The target is a MATH domain-containing protein from orb-weaver spiders (Araneidae), possibly just one domain of it: MAYIDDQPLPVEIDGENCHEVEFNFTLLDYHDVETVGYTKEHKIKCRTLKTEWSVWLIFQKQDPDISCIINICRTDVKETTVTASFGLTIHNPVNLEFKEIATFPETEVERNWNFKQTVRPVVPAGNAVLLDGGNLSVKFCLKVAGCH

The starting design is a 76-residue minibinder: DIGRIFTYFIDKKEIEYDGKKYTLYIFIQHYKDEDGEDVYLLPLLLLDEDNNMAASGKYIIPPENNKLAEELIKSK

The predicted pose of the binder on its target:
Amino acid sequence: MAYIDDQPLPVEIDGENCHEVEFNFTLLDYHDVETVGYTKEHKIKCRTLKTEWSVWLIFQKQDPDISCIINICRTDVKETTVTASFGLTIHNPVNLEFKEIATFPETEVERNWNFKQTVRPVVPAGNAVLLDGGNLSVKFCLKVAGCH
Amino acid sequence: DIGRIFTYFIDKKEIEYDGKKYTLYIFIQHYKDEDGEDVYLLPLLLLDEDNNMAASGKYIIPPENNKLAEELIKSK
Repeated sequence: MAYIDDQPLPVEIDGENCHEVEFNFTLLDYHDVETVGYTKEHKIKCRTLKTEWSVWLIFQKQDPDISCIINICRTDVKETTVTASFGLTIHNPVNLEFKEIATFPETEVERNWNFKQTVRPVVPAGNAVLLDGGNLSVKFCLKVAGCH
Repeated sequence: DIGRIFTYFIDKKEIEYDGKKYTLYIFIQHYKDEDGEDVYLLPLLLLDEDNNMAASGKYIIPPENNKLAEELIKSK
């Protein structure tokens, strides 16, 4: 049975006028996926404007592929618009192979903004080197700017 | 496994409301708190037919229902 193993503490880096948040998890038994999901809620550690975000990644079997439905929502009620971007990367921590499978360029994001994208396939044919013993390590990076 | 969060898929249900179709995704999350006690959460995601998020929520499963949560995970 496929499942997701998540580290509870995302890595957040406070830049000069932006914040970068890295969410890392492992999808175990990638080839046995029927449906698995990752969800995380995160409050940006900004001194002036602490925006809040909800991330959902649904991995599904869509023969012959595994696909990922990405949903991201800004959930705070603050009126200030920020700029956000994100990227989704899969990697093998043993052989250091990696591939960015989705990216979203910097866009103005108001309260209650949501975004959807579907990636199919998550691991392209012929790219088994991206799997570590049938496990898929995933990195989701969110960058928020214009908040201080 | 203290500090690690495991997310299990429980069910996917089609829902029709006001002539529109949605898919409800039901999960259970499990982790151990700082005292080593089991905590189960119920994340829910509602997607419309274009896979846009229509609603989401995450609820704490009352501890008296932890055994039920464990049984649901094992049944999947």

The site lies mostly on the target's β-strands. The binder's first strand pairs with the target's N-terminal strand through backbone hydrogen bonds to Ile4 and Asp6. Its other strands cover a largely nonpolar face around target Trp56, Ile58 and Ile69, and a binder loop reaches target Asn71 and Lys116.

All structures and binding effects described here are computed, and none has been measured. Each trial makes substitutions in the binder and is compared with the parent sequence, the best design up to that point.

The first trial, Leu45Met, gives a poorer predicted binder. Methionine rests on target Trp56 and Ile58 from the binder's third strand, just as leucine does. Nearby, however, binder Tyr25 and Phe27 lose their packing against target Gln60 and Ile58, respectively. The longer side chain may disturb its neighbours, at a cost that a new salt bridge from binder Lys58 to target Glu41 does not repay.

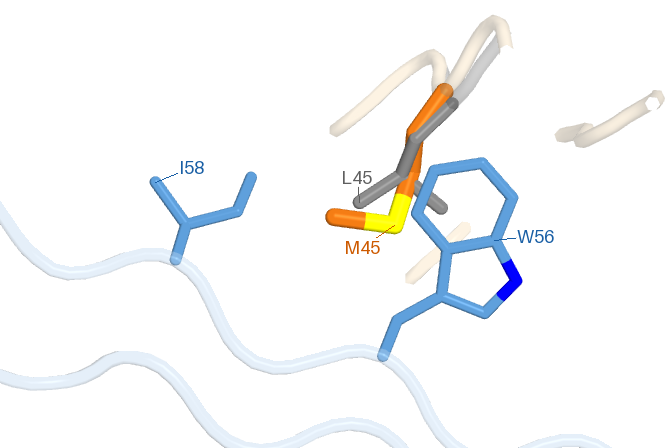
Leu45Met beside target Trp56 and Ile58, with the old side chain gray, the new one orange and target residues blue. Each close-up shows one of several predicted models, with close polar atoms joined by dashes; a bond that most other predictions lack is treated as absent in the text.

With Leu45Phe and Leu47Ser together, predicted binding is reduced. Phenylalanine keeps leucine's partners and also reaches target Asn71, but the small, polar Ser47 gives up target Ile69, and binder Met53 shifts from target Trp56 to Cys73. Crowding at position 45 or lost nonpolar contact at 47 could be responsible.

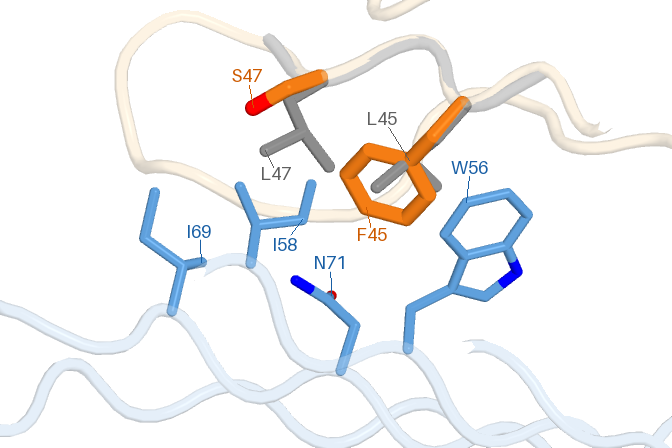
Leu45Phe and Leu47Ser with target Trp56, Ile58, Ile69 and Asn71.

Lys76Thr leaves predicted binding essentially unchanged. The binder's C-terminal lysine lies against target Met1, whereas threonine finds no lasting partner. This contact between chain ends seems to contribute little.

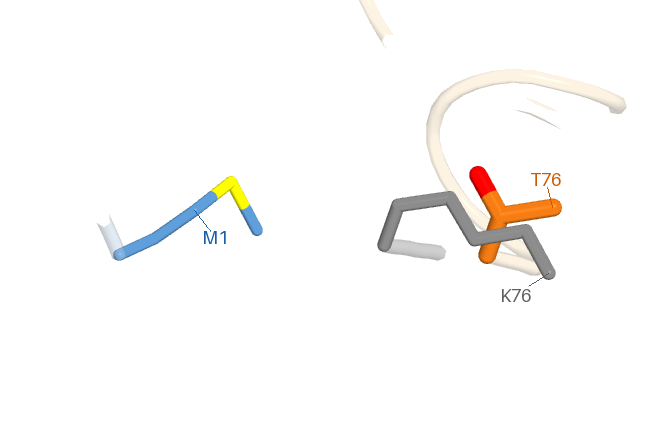
Lys76Thr near target Met1.

A variant carrying Phe6Arg and Thr7Ser scores about level with the parent sequence. Arg6 retains phenylalanine's packing on target Tyr3 and Asp5 and adds a salt bridge to Asp5, while Ser7 preserves the backbone hydrogen bond to target Ile4. A new charge pair need not help, perhaps because water competes well for exposed charges.

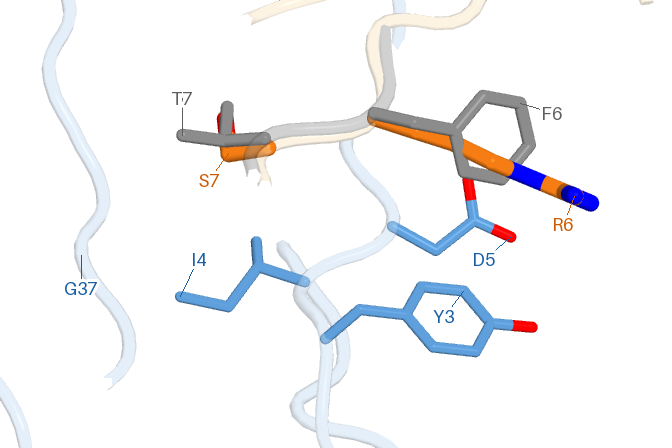
Phe6Arg and Thr7Ser with target Tyr3, Ile4, Asp5 and Gly37.

The combination of Arg4Gln, Tyr8Phe, Leu45His and Asn51Gln is predicted to bind far worse. In the parent, binder Arg4 forms a salt bridge with target Asp5, Tyr8 and Leu45 provide packing, and Asn51 hydrogen-bonds to target Asn71 through its backbone. The variant cannot be placed reliably on the target, so its contacts are unknown and no single substitution can be blamed.

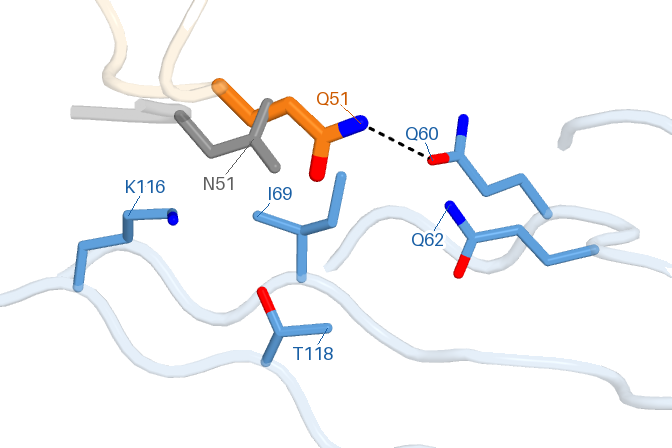
Asn51Gln with target Gln60, Gln62, Ile69, Lys116 and Thr118.

Met53Lys with Ser56Asp makes a much better predicted binder. On the binder's fourth strand, Asp56 keeps serine's packing on target Trp56 and adds a hydrogen bond, plausibly with its carboxylate accepting from the indole NH. In the preceding loop, Lys53 only grazes target Trp56 and Asn71, where methionine packs. The hydrogen bond is a tempting explanation, but this trial cannot separate the two substitutions. Both are carried forward in the new parent sequence.

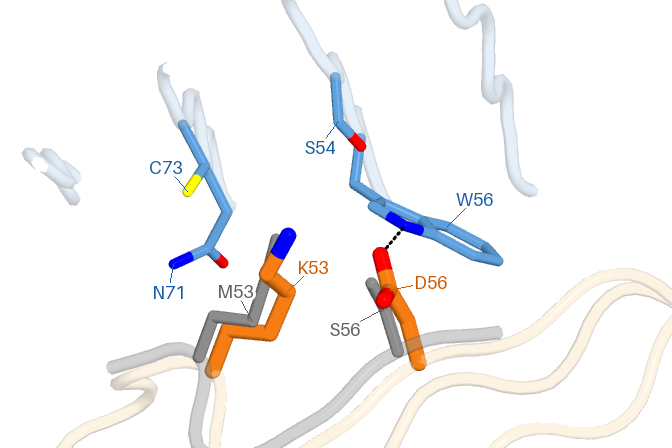
Met53Lys and Ser56Asp with target Ser54, Trp56, Asn71 and Cys73.

Ile5Gln, Tyr8Thr, Phe9Met and Leu45Tyr together score far below this parent. The original residues all supply packing: Ile5 on target Pro8, Tyr8 on target Met1 and Tyr3, Phe9 on target Thr35, and Leu45 on target Trp56 and Ile58. No dependable binding mode emerges, possibly because so much of the nonpolar surface is reshaped at once.

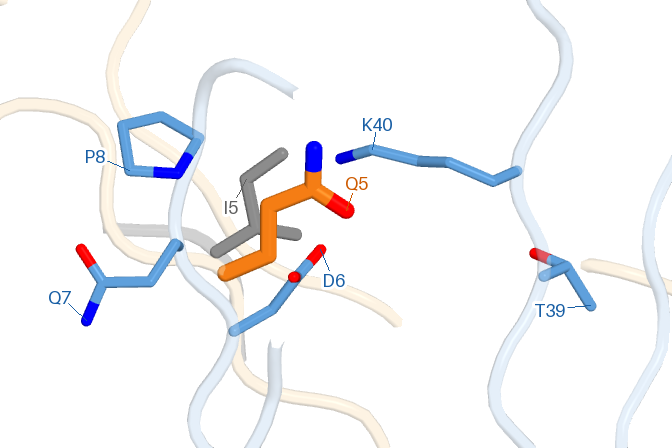
Ile5Gln with target Asp6, Gln7, Pro8, Thr39 and Lys40.

Predicted binding is greatly reduced by Ile2Leu, Asp50Gly, Asn52Glu and Lys76His. In the parent, Ile2 and Lys76 touch the target's N-terminal segment, while Asp50 and Asn52 meet target Lys116 by a backbone hydrogen bond and by packing, respectively. Glycine might loosen that binder loop, but the variant's placement is too uncertain to tell.

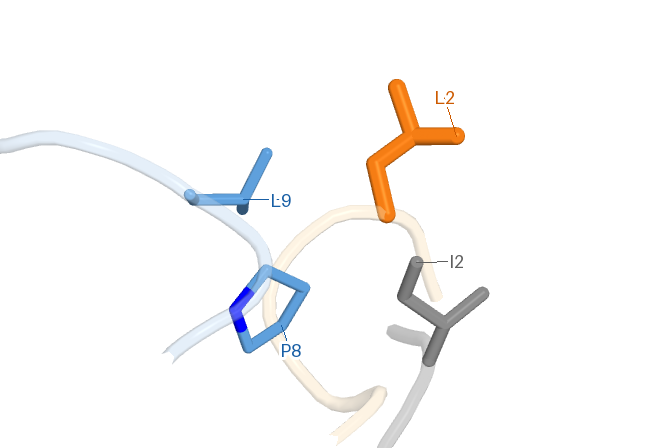
Ile2Leu near target Pro8 and Leu9, with the variant overlaid on the parent's pose.

Phe6Leu is predicted to bind about as well as the parent sequence. Leucine lies on target Tyr3 and Asp5 as phenylalanine does. Together with the earlier arginine, this suggests that position 6 needs no aromatic ring.

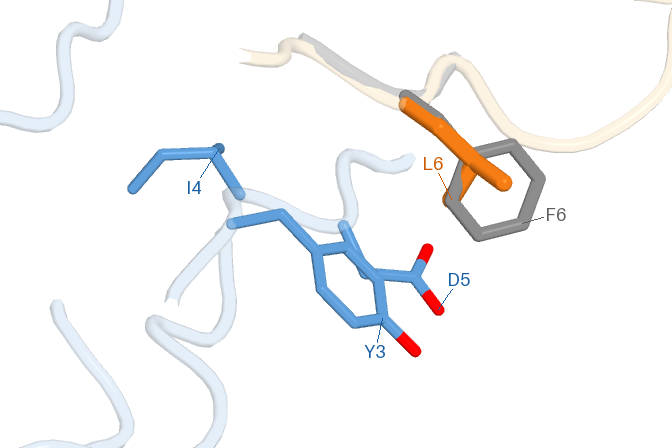
Phe6Leu with target Tyr3, Ile4 and Asp5.

Asp50Glu with Lys53Pro yields a far poorer predicted binder. Both sit in the binder loop facing target Asn71 and Lys116, and the variant has no well-defined position on the target. Glutamate could in principle keep the backbone hydrogen bond of Asp50. Proline restricts the backbone and lacks an amide hydrogen, making it the likelier, though unproven, cause.

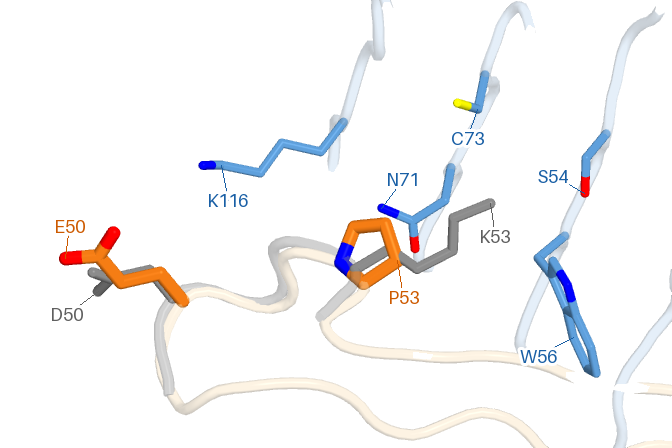
Lys53Pro and Asp50Glu with target Ser54, Trp56, Asn71, Cys73 and Lys116.

The set Ile5Lys, Thr7Tyr, Lys53Ile and Lys76Phe is predicted to bind more weakly. Strand pairing survives. Tyr7 adds packing on target Ile4, Asp6 and Tyr38, with hydrogen bonds to Asp6 and the Thr39 backbone, and Ile53 settles on target Asn71. Against that, binder residues 2 and 5 lose target Pro8, Phe27 loses target Ile58, and Asp56 stops packing on target Trp56. The new contacts apparently fail to make up for the established ones.

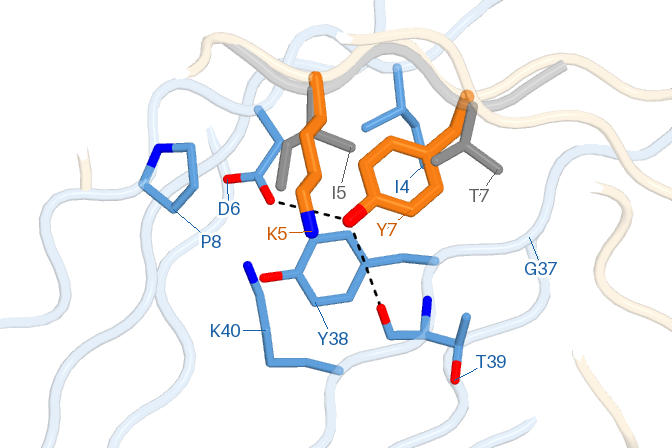
Thr7Tyr and Ile5Lys with target Ile4, Asp6, Pro8, Gly37, Tyr38, Thr39 and Lys40.

Lys53Ser alone is predicted to bind far worse. Lysine makes only glancing contact with target Ser54, Trp56, Asn71 and Cys73, and serine just brushes target Asn71 and Asn114. Such light contacts do not explain so large a drop. Lysine's length or charge may matter more than they suggest.

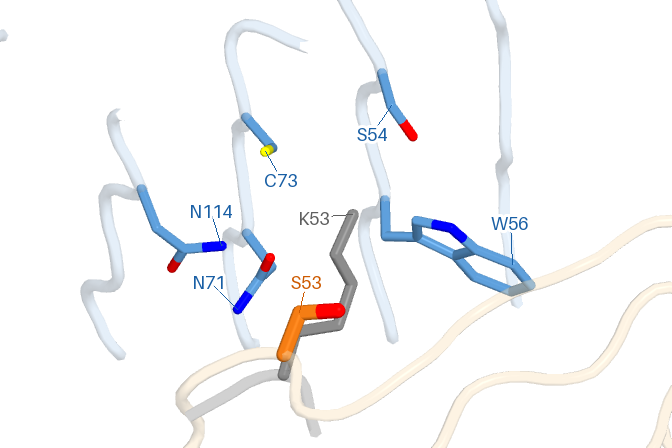
Lys53Ser with target Ser54, Trp56, Asn71, Cys73 and Asn114.

Thr7Trp and Lys58Tyr together score far below the parent sequence. Trp7 keeps the backbone hydrogen bond and spreads over target Ile4, Tyr38 and Thr39, while Tyr58 packs on target Thr39, which lysine hardly reaches. The added contacts do not account for the loss. Both variants with a large ring at position 7 fare worse, hinting that bulk is unwelcome there, although neither isolates it.

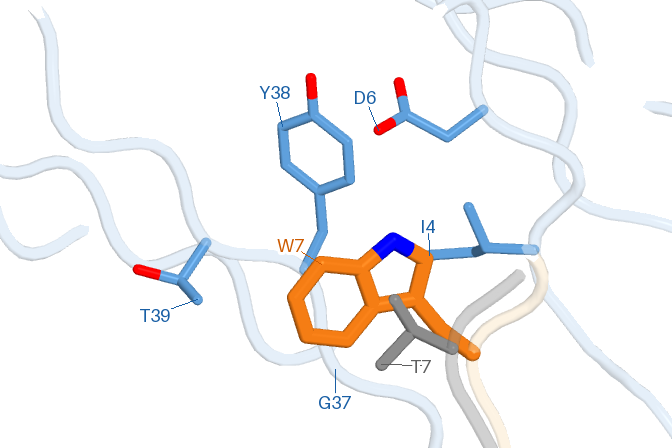
Thr7Trp with target Ile4, Asp6, Gly37, Tyr38 and Thr39.

With Asp35Asn, predicted binding is improved. Neither side chain in this binder loop has a steady target contact, so the interface offers no direct explanation. Removing a negative charge might ease long-range repulsion or alter the loop's shape. Asn35 joins the parent sequence.

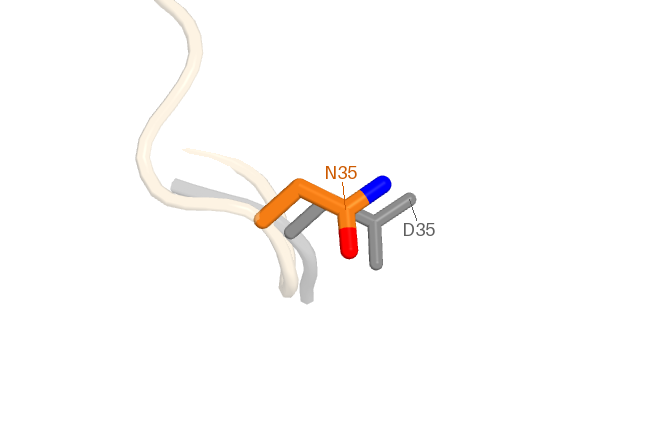
Asp35Asn, with no target residue close enough to be drawn.

Leu45Gly leaves predicted binding about the same. Glycine gives up leucine's packing on target Trp56 and Ile58, but binder Leu47 now reaches target Ile58, Lys53 packs on target Trp56, and Gln29 hydrogen-bonds to target Thr39. Meanwhile, binder Phe27 loses target Ile58, Pro43 loses target Thr39, and Asp56 loses its hydrogen bond to target Trp56. These exchanges seem to balance, and the parent keeps its leucine.

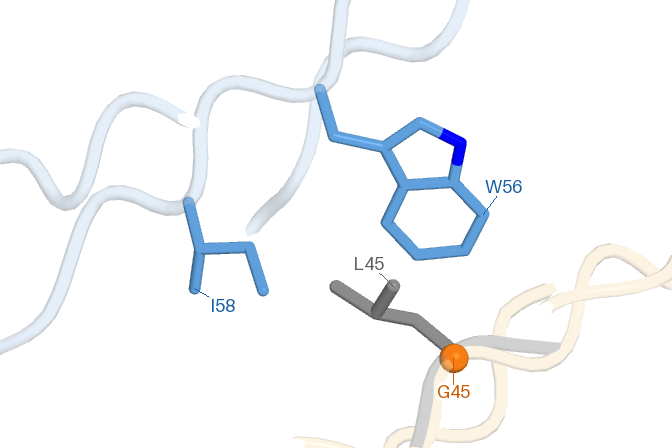
Leu45Gly with target Trp56 and Ile58.

Lys12Pro combined with Pro43Lys is a much poorer predicted binder. Lys12 lies at the fringe of the site, while Pro43 rests on target Thr39. The variant's binding mode is unresolved. A proline could disrupt the binder's first strand, and a long, charged lysine may not fit the space that Pro43 occupies.

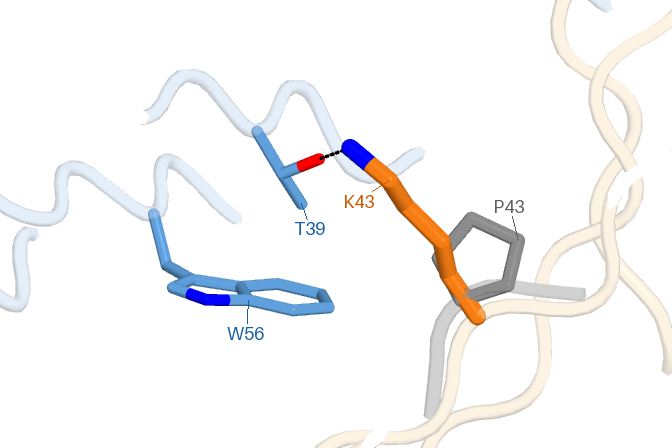
Pro43Lys with target Thr39 and Trp56.

Leu45Gly, Ala54Val, Asn65Asp and Leu72Ile together are predicted to bind more tightly. The contacts rearrange just as with Leu45Gly alone, and binder positions 54, 65 and 72 have no steady target contact before or after. Since glycine by itself is neutral, the gain presumably needs at least one of the others, perhaps acting through the binder's fold; valine, for instance, suits the strand at position 54. All four enter the parent sequence.

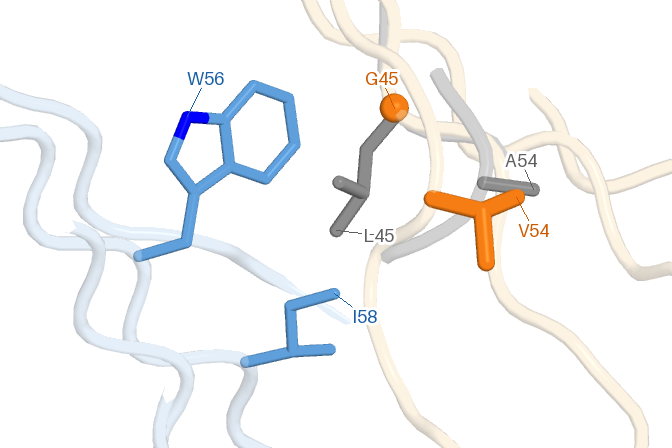
Leu45Gly and Ala54Val with target Trp56 and Ile58.

Leu47Arg is predicted to bind far more weakly. Leucine now covers both target Ile58 and Ile69, and with arginine the binder has no trustworthy placement. A charged group is probably hard to bury against these isoleucines, which fits the earlier decline in the variant containing the polar Ser47.

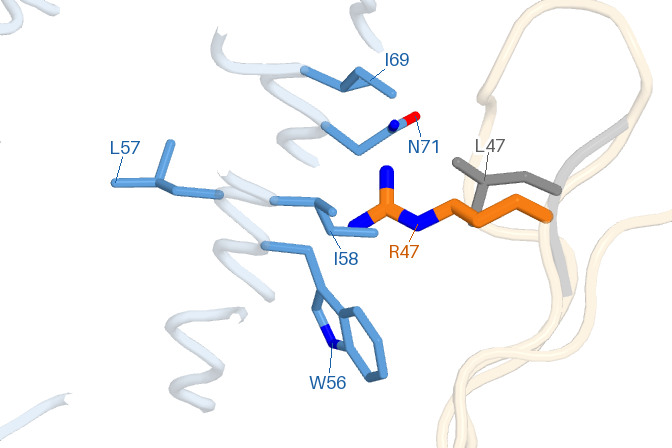
Leu47Arg with target Trp56, Leu57, Ile58, Ile69 and Asn71, the variant overlaid on the parent's pose.

The best design overall carries Asp35Asn, Leu45Gly, Met53Lys, Ala54Val, Ser56Asp, Asn65Asp and Leu72Ile. It is predicted to bind far better than the starting design, with a confidently modelled interface: DIGRIFTYFIDKKEIEYDGKKYTLYIFIQHYKDENGEDVYLLPLGLLDEDNNKVADGKYIIPPEDNKLAEEIIKSK

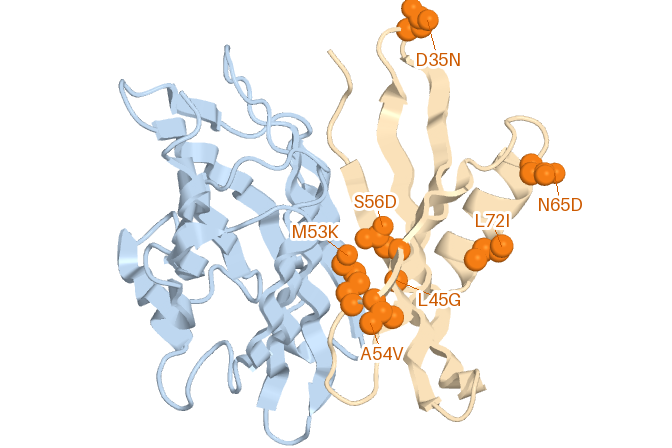
The final complex, with the target pale blue, the binder pale orange and side chains that differ from the start as orange spheres.

For this target, the predictions favor a binder that pairs a strand with the target's N-terminus and covers the adjoining nonpolar face. Along that strand, keep the backbone hydrogen bonds from binder positions 5 and 7 to target Asp6 and Ile4, with nonpolar Ile5 on target Pro8 and a small side chain at 7. Binder Arg4, Tyr8 and Phe9 supply a salt bridge and packing, though none is tested alone. Positions 6 and 76 tolerate change.

Over target Trp56, Ile58 and Ile69, the favored design retains binder Tyr25, Phe27, Pro43 and Leu47, with nonpolar character at 47 especially well supported. Position 45 accepts leucine or glycine, while every variant with methionine or a ring there is predicted to bind worse. Beside target Trp56 and Asn71, the predictions prefer binder Lys53 together with Asp56, even though the Asp56 hydrogen bond is absent from the best design. They also favor keeping the loop backbone that meets target Asn71 and Lys116. Avoid charge at 47, serine at 53 and, less certainly, large rings at 7 or new prolines at 12 and 53. Extra contacts alone do not ensure better predicted binding, and positions away from the interface can still matter.